# Tuning a nanobody against a bacterial DNA cytosine methyltransferase

Target, a bacterial DNA cytosine methyltransferase (possibly a single domain): MKAVELYAGAGGMSLGLRRAGFDVIRAYDHMQCAVDIYNRNIGYHAVLADLGDIASIAPEISKLRPDLIVGGPPCQDFSSAGARVEGERANHTKIFAVYVCAAAPEWFLMENVRRAQNSAAWAEARQMLVNAGYGLTQL

Starting nanobody, numbered sequentially along the chain: EVQLVESGGGLVQPGGSLRLSCVGSGRTDDIFVWGWYRQAPGQEPEFLARIAWNGRIYYADSVKGRFTISRDLAKSTVYLQMDYLKPEDTAVYYCNALGARTGSYAWGQGTQVTVSS

Every structure and outcome here was predicted by computation, and none rests on a binding measurement.

## CDR3 and the target's helices

The first candidate changed the binder's tyrosine 105 to methionine. This CDR3 tyrosine lay against target Met128 and Asn131 and hydrogen-bonded to the Met128 backbone. The candidate ranked far worse than its parent, the starting design, and could not be placed reliably on the target. Methionine has neither a flat ring nor a hydrogen-bond donor in its side chain, and either loss may have mattered.

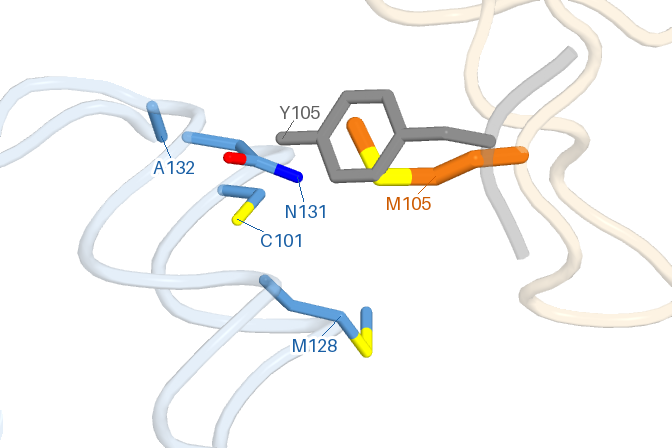
Tyrosine 105 to methionine near target Cys101, Met128, Asn131 and Ala132, with the old side chain gray, the new one orange and target residues blue. Only one of the repeated predictions is pictured each time, with dashes for its possible hydrogen bonds; only those that persist from model to model count as bonds in the text.

Tyrosine 105 to histidine put a different ring in place of the one touching target Met128 and Asn131. Predicted affinity decreased sharply, again without a dependable binding position. Histidine can donate a hydrogen bond, but it is shorter and more polar, so it probably could not cover the same surface.

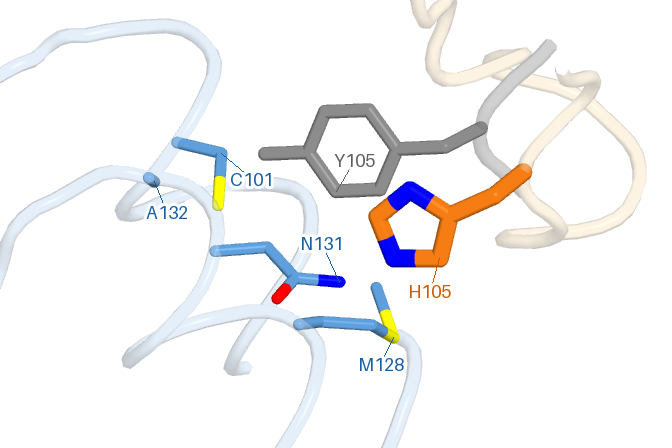
Tyrosine 105 to histidine near target Cys101, Met128, Asn131 and Ala132.

Nearby in CDR3, glycine 103 to arginine replaced a residue that only grazed target Lys94, Val98 and Met128. This candidate ranked better and became the parent. Arg103 lay along target Ile54, Lys94, Ile95 and Val98 and hydrogen-bonded to the Gly52 backbone, while its own backbone bonded to Lys94. The binder's Thr102 lost its bond to Lys94, and its Phe32 left Val98. Arginine's long hydrocarbon stem and polar tip probably let it use surface that glycine could not reach.

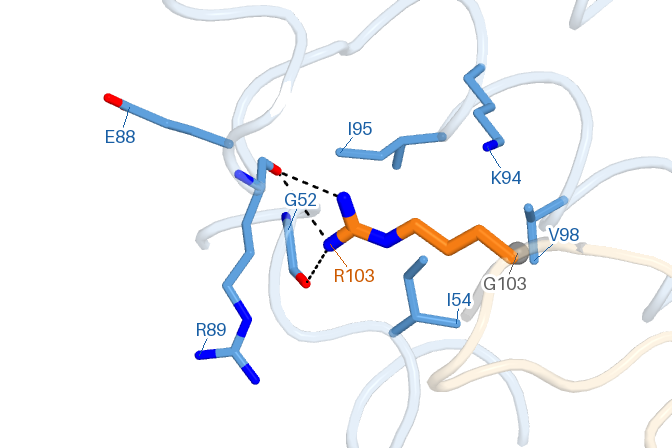
Glycine 103 to arginine with target Gly52, Ile54, Lys94, Ile95 and Val98.

## CDR2 and CDR1 along a helix and its adjoining loops

Arginine 56 to tyrosine altered a well-connected CDR2 residue. The arginine hydrogen-bonded to the backbones of target Arg65, Pro66, Ala103 and Ala104 and formed a salt bridge with Asp67, despite sitting close to the like charge of Arg65. The candidate ranked far worse, and no trustworthy complex emerged. A rigid, bulky ring may fit poorly where a flexible arginine threaded between loops.

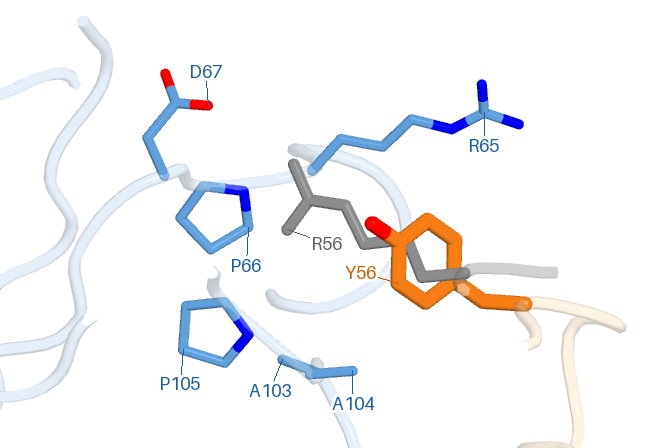
Arginine 56 to tyrosine near target Arg65, Pro66, Asp67, Ala103 and Ala104.

In CDR1, phenylalanine 32 to tyrosine added a hydroxyl to a ring resting on target Ile54, Ala58, Pro59 and Ala102. Predicted affinity was essentially unchanged, and the parent stayed. Tyr32 kept only Ala58 and Ala102. The hydroxyl seemed to be tolerated, but this nonpolar patch gave it no partner.

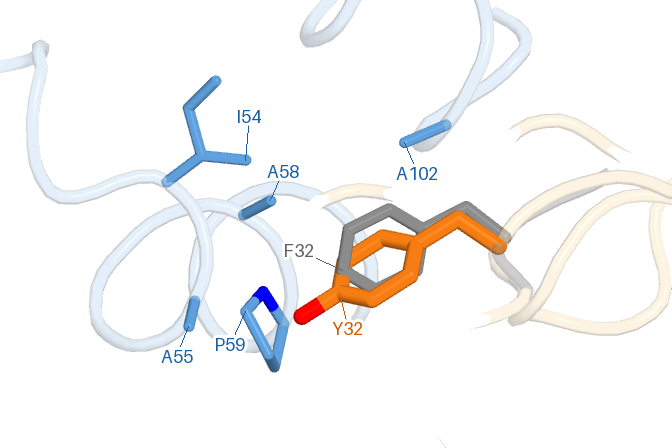
Phenylalanine 32 to tyrosine with target Ile54, Ala58, Pro59 and Ala102.

Tryptophan 53 to tyrosine shrank a CDR2 ring that touched target Pro59, Ser62 and Lys63. The candidate ranked about level with the parent and was not kept. Tyr53 retained only Pro59, and hydrogen bonds from binder Tyr37 to the target's Val130 backbone and from binder Arg50 to target Tyr134 disappeared. The tryptophan's wider coverage apparently contributed little.

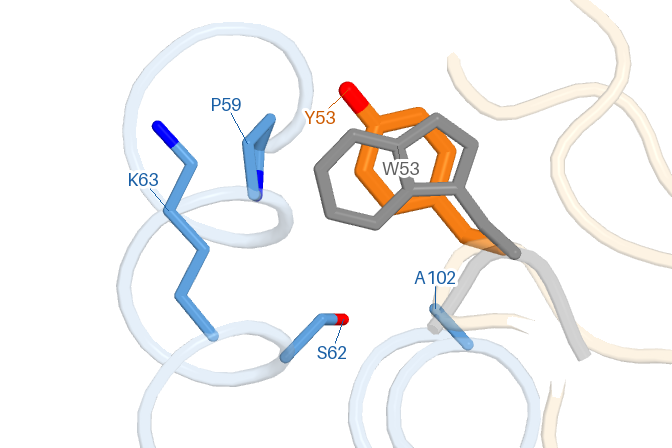
Tryptophan 53 to tyrosine with target Pro59, Ser62 and Lys63.

## CDR3 beside target Met128

Tyrosine 105 to tryptophan revisited the ring on target Met128 and Asn131, which in this parent hydrogen-bonded to the backbones of Met128 and Ala132. Predicted affinity increased, and the mutation was carried forward. Trp105 kept the Met128 bond and both surface contacts, and now rested against Ala132 instead of bonding to it. Together with methionine and histidine, this suggested that the site favors a large aromatic ring that can also donate a hydrogen bond.

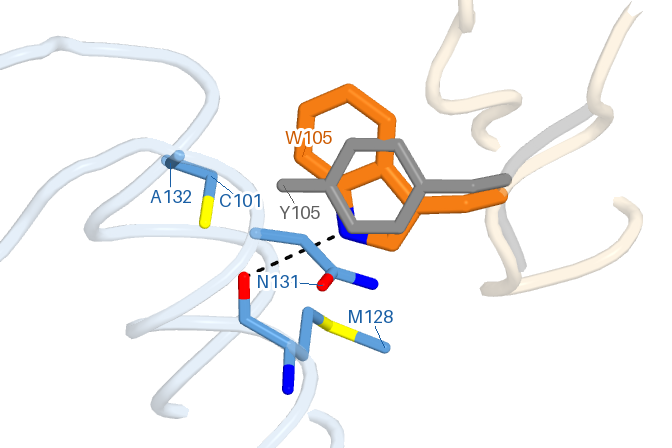
Tyrosine 105 to tryptophan with target Cys101, Met128, Asn131 and Ala132.

## The CDR2 turn

Arginine 56 to valine removed the side chain that bonded to the backbones of target Arg65, Pro66, Ala103 and Ala104. The candidate ranked worse than the parent. Val56 touched only Ala104. A branched, nonpolar group probably suited this row of polar backbone atoms poorly.

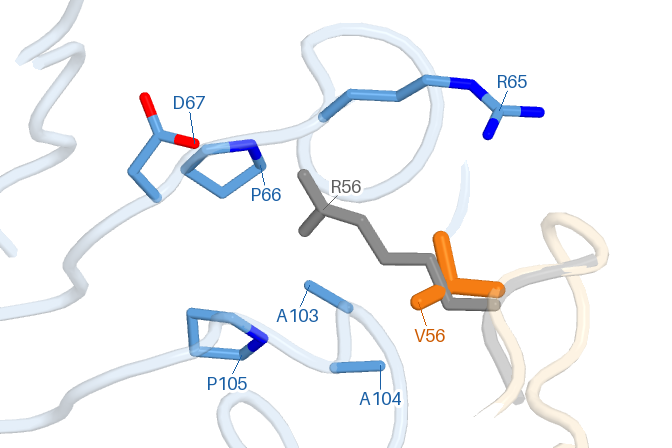
Arginine 56 to valine near target Arg65, Pro66, Ala103 and Ala104.

Next door, glycine 55 to glutamate changed a residue with no lasting contact with the target. The ranking hardly moved, so the parent was retained. Glu55 found no partner either, presumably because it faced solvent.

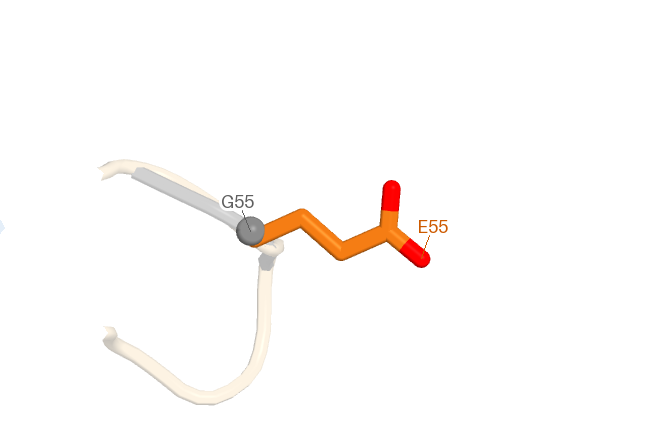
Glycine 55 to glutamate, with no target residue close enough to be drawn.

Asparagine 54 to histidine replaced an amide that sat against target Ser62 and hydrogen-bonded to the backbones of Ser62 and Ala103. Predicted affinity decreased. His54 touched Ser62 and Lys63 and preserved a bond from its own backbone to Arg65, but the side-chain bonds vanished, as did binder Arg56's bond to the Arg65 backbone. The compact amide probably had a geometry that the ring could not reproduce.

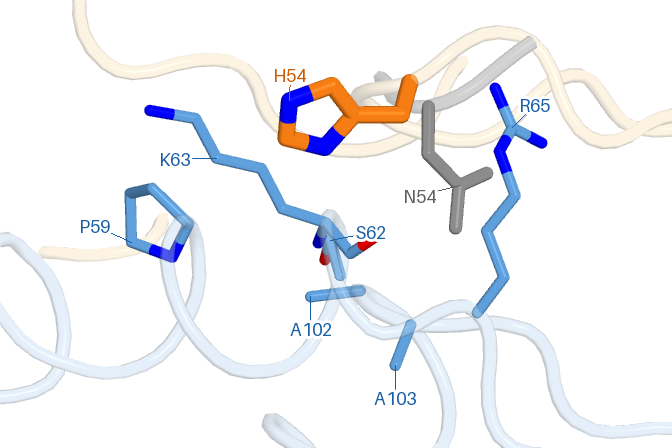
Asparagine 54 to histidine with target Ser62, Lys63, Arg65 and Ala103.

One candidate combined alanine 52 to arginine with tyrosine 58 to serine. Binder Ala52 brushed target Cys101, Ala102 and Ala104, while Tyr58 had no persistent contact. The pair ranked far worse and yielded no reliable arrangement of the complex. Arginine may have crowded a tight space, or Tyr58 may have supported the loop; the effects could not be separated.

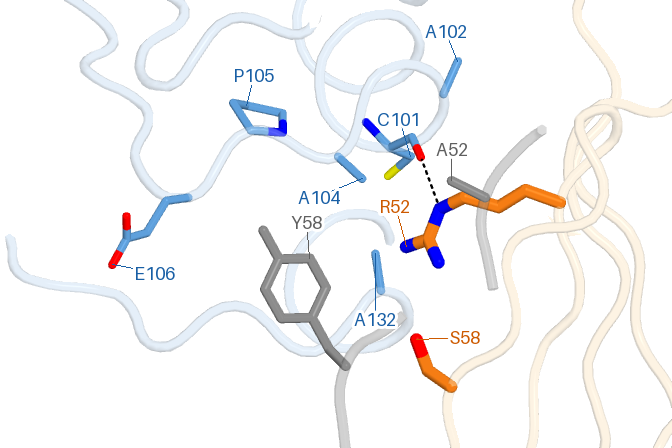
Alanine 52 to arginine and tyrosine 58 to serine near target Cys101, Ala102, Ala104, Pro105 and Glu106.

## The nonpolar face of the helices

In CDR3, alanine 100 to leucine enlarged a residue that only just reached target Ile54. The candidate ranked better and took over as parent. Leu100 settled against Ile54 and Ala58, the latter no longer touched by binder Phe32. Binder Asn96 gained a bond to the target's Asn131 backbone and Trp107 came to rest on Asn131, while Arg56 lost its bond to target Ala103. Leucine likely buried hydrophobic surface that alanine had left uncovered.

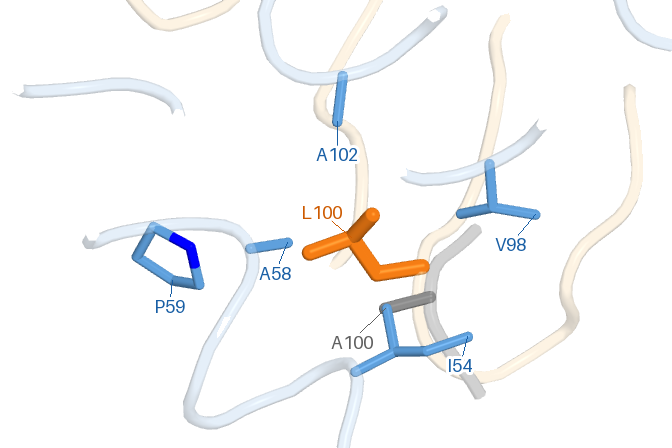
Alanine 100 to leucine with target Ile54, Ala58 and Pro59.

Tryptophan 53 to leucine came together with leucine 98 to phenylalanine. Binder Trp53 had touched target Ser62 and Lys63, and CDR3's Leu98 had touched Cys101 and Met128. Predicted affinity increased, and both mutations were kept. Leu53 made no regular contact, whereas Phe98 spanned target Val98, Cys101, Ala102 and Met128. Among other shifts, binder Arg50 gained a bond to the target's Pro105 backbone and Asn54 one to Ser62, while Arg103 lost its bond to Gly52. Fuller coverage by the phenyl ring was a plausible explanation, but neither mutation was tested alone.

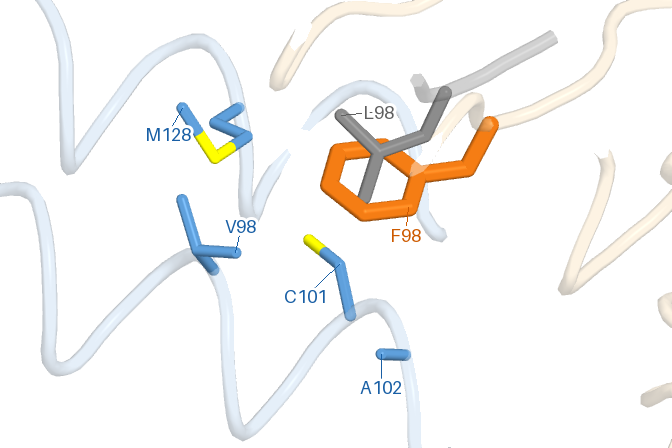
Leucine 98 to phenylalanine with target Val98, Cys101, Ala102 and Met128.

## CDR2 and CDR1 near the loops at target Ala104 and Tyr134

Arginine 50 to tryptophan replaced a CDR2 side chain that hydrogen-bonded to the backbones of target Pro105 and Ala132 and both bonded to and lay against Tyr134. This candidate ranked far worse, with no credible placement on the target. A stiff indole with a single donor probably could not bridge these groups as arginine did.

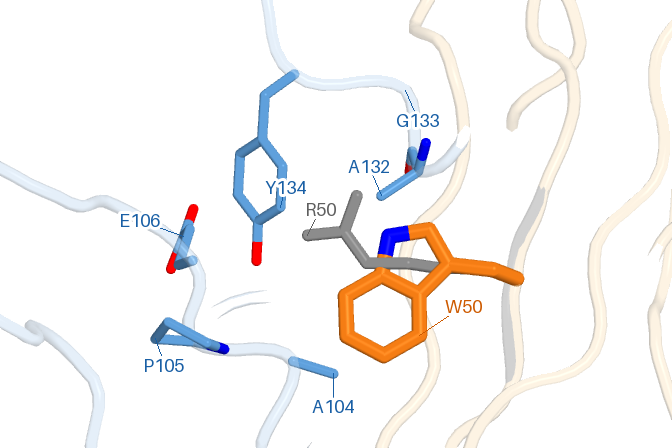
Arginine 50 to tryptophan, laid onto the parent's pose, near target Pro105, Ala132 and Tyr134.

Arginine 56 to serine shortened a residue that now bonded to the backbones of target Arg65 and Ala104 and paired with Asp67. Predicted affinity held about steady, and the parent remained. Ser56 only skimmed Arg65 and Ala104, so arginine's bonds were dispensable in this parent, perhaps because repulsion from Arg65 offset them. Tyrosine and valine may therefore have suffered from shape or hydrophobicity, although they were tested in earlier parents.

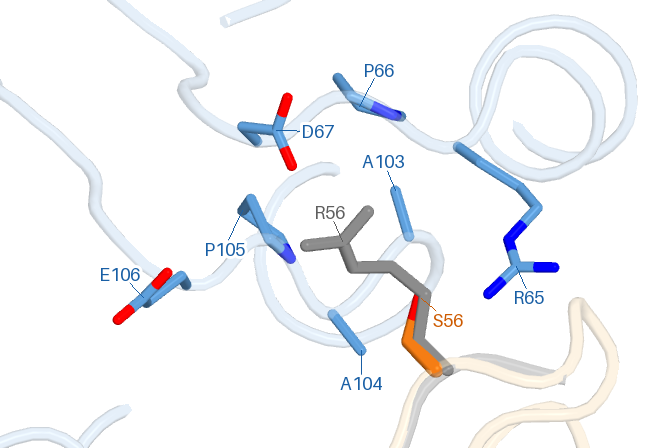
Arginine 56 to serine near target Arg65, Asp67 and Ala104.

In CDR1, valine 33 to phenylalanine enlarged a residue in light contact with target Cys101, Ala102 and Ala104. Predicted affinity decreased greatly. Phe33 lay on target Ala132 instead, and binder Tyr58 gained contacts with Pro105 and Glu106. Meanwhile, binder Phe32, Phe47 and Arg50 lost their contacts with target Ser62, Ala132 and Pro105, respectively. The ring probably lacked room and shifted the binder.

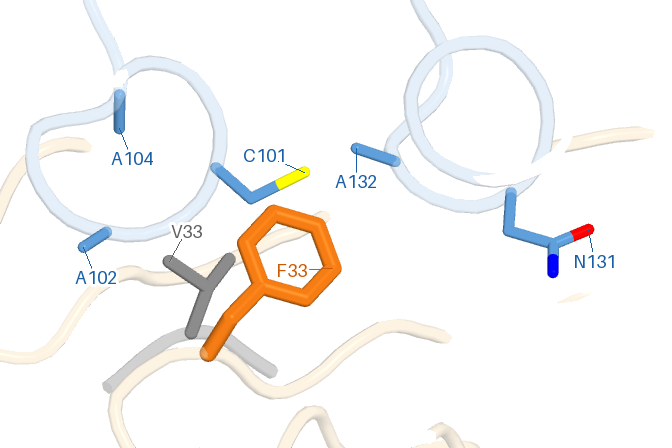
Valine 33 to phenylalanine with target Cys101, Ala102, Ala104 and Ala132.

## The whole interface

The best design carried glycine 103 to arginine, tyrosine 105 to tryptophan, alanine 100 to leucine, tryptophan 53 to leucine and leucine 98 to phenylalanine. It ranked far better than the start, with a confidently predicted interface.

Its sequence: EVQLVESGGGLVQPGGSLRLSCVGSGRTDDIFVWGWYRQAPGQEPEFLARIALNGRIYYADSVKGRFTISRDLAKSTVYLQMDYLKPEDTAVYYCNAFGLRTRSWAWGQGTQVTVSS

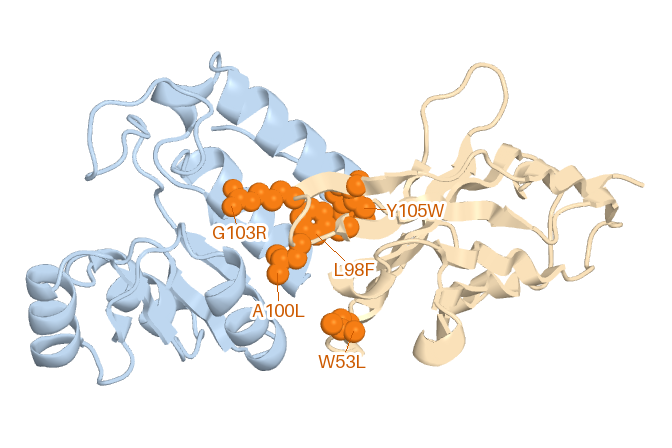
The final complex, with the target pale blue, the binder pale orange and side chains that differ from the start shown as orange spheres.

The predictions favored broad coverage of the target's nonpolar helical surface by CDR3. That meant a large aromatic donor at binder position 105 beside target Met128, leucine at 100 against Ile54 and Ala58, and a long arginine at 103 across Ile54 and Val98. Phenylalanine at 98 fitted here too, though it was tested only in a pair. Binder Phe32 extended this coverage, and framework Tyr37, Phe47 and Trp107 met the target between Val130 and Gly133.

Toward the target's loops, the predictions favored polar side chains able to bond to backbone, particularly binder Arg50 and Asn54. Position 56 accepted arginine or serine, while 53 and 55 appeared permissive. They disfavored methionine or histidine at 105, the rings tried at 33, 50, 54 and 56, valine at 56, and arginine at 52 combined with serine at 58.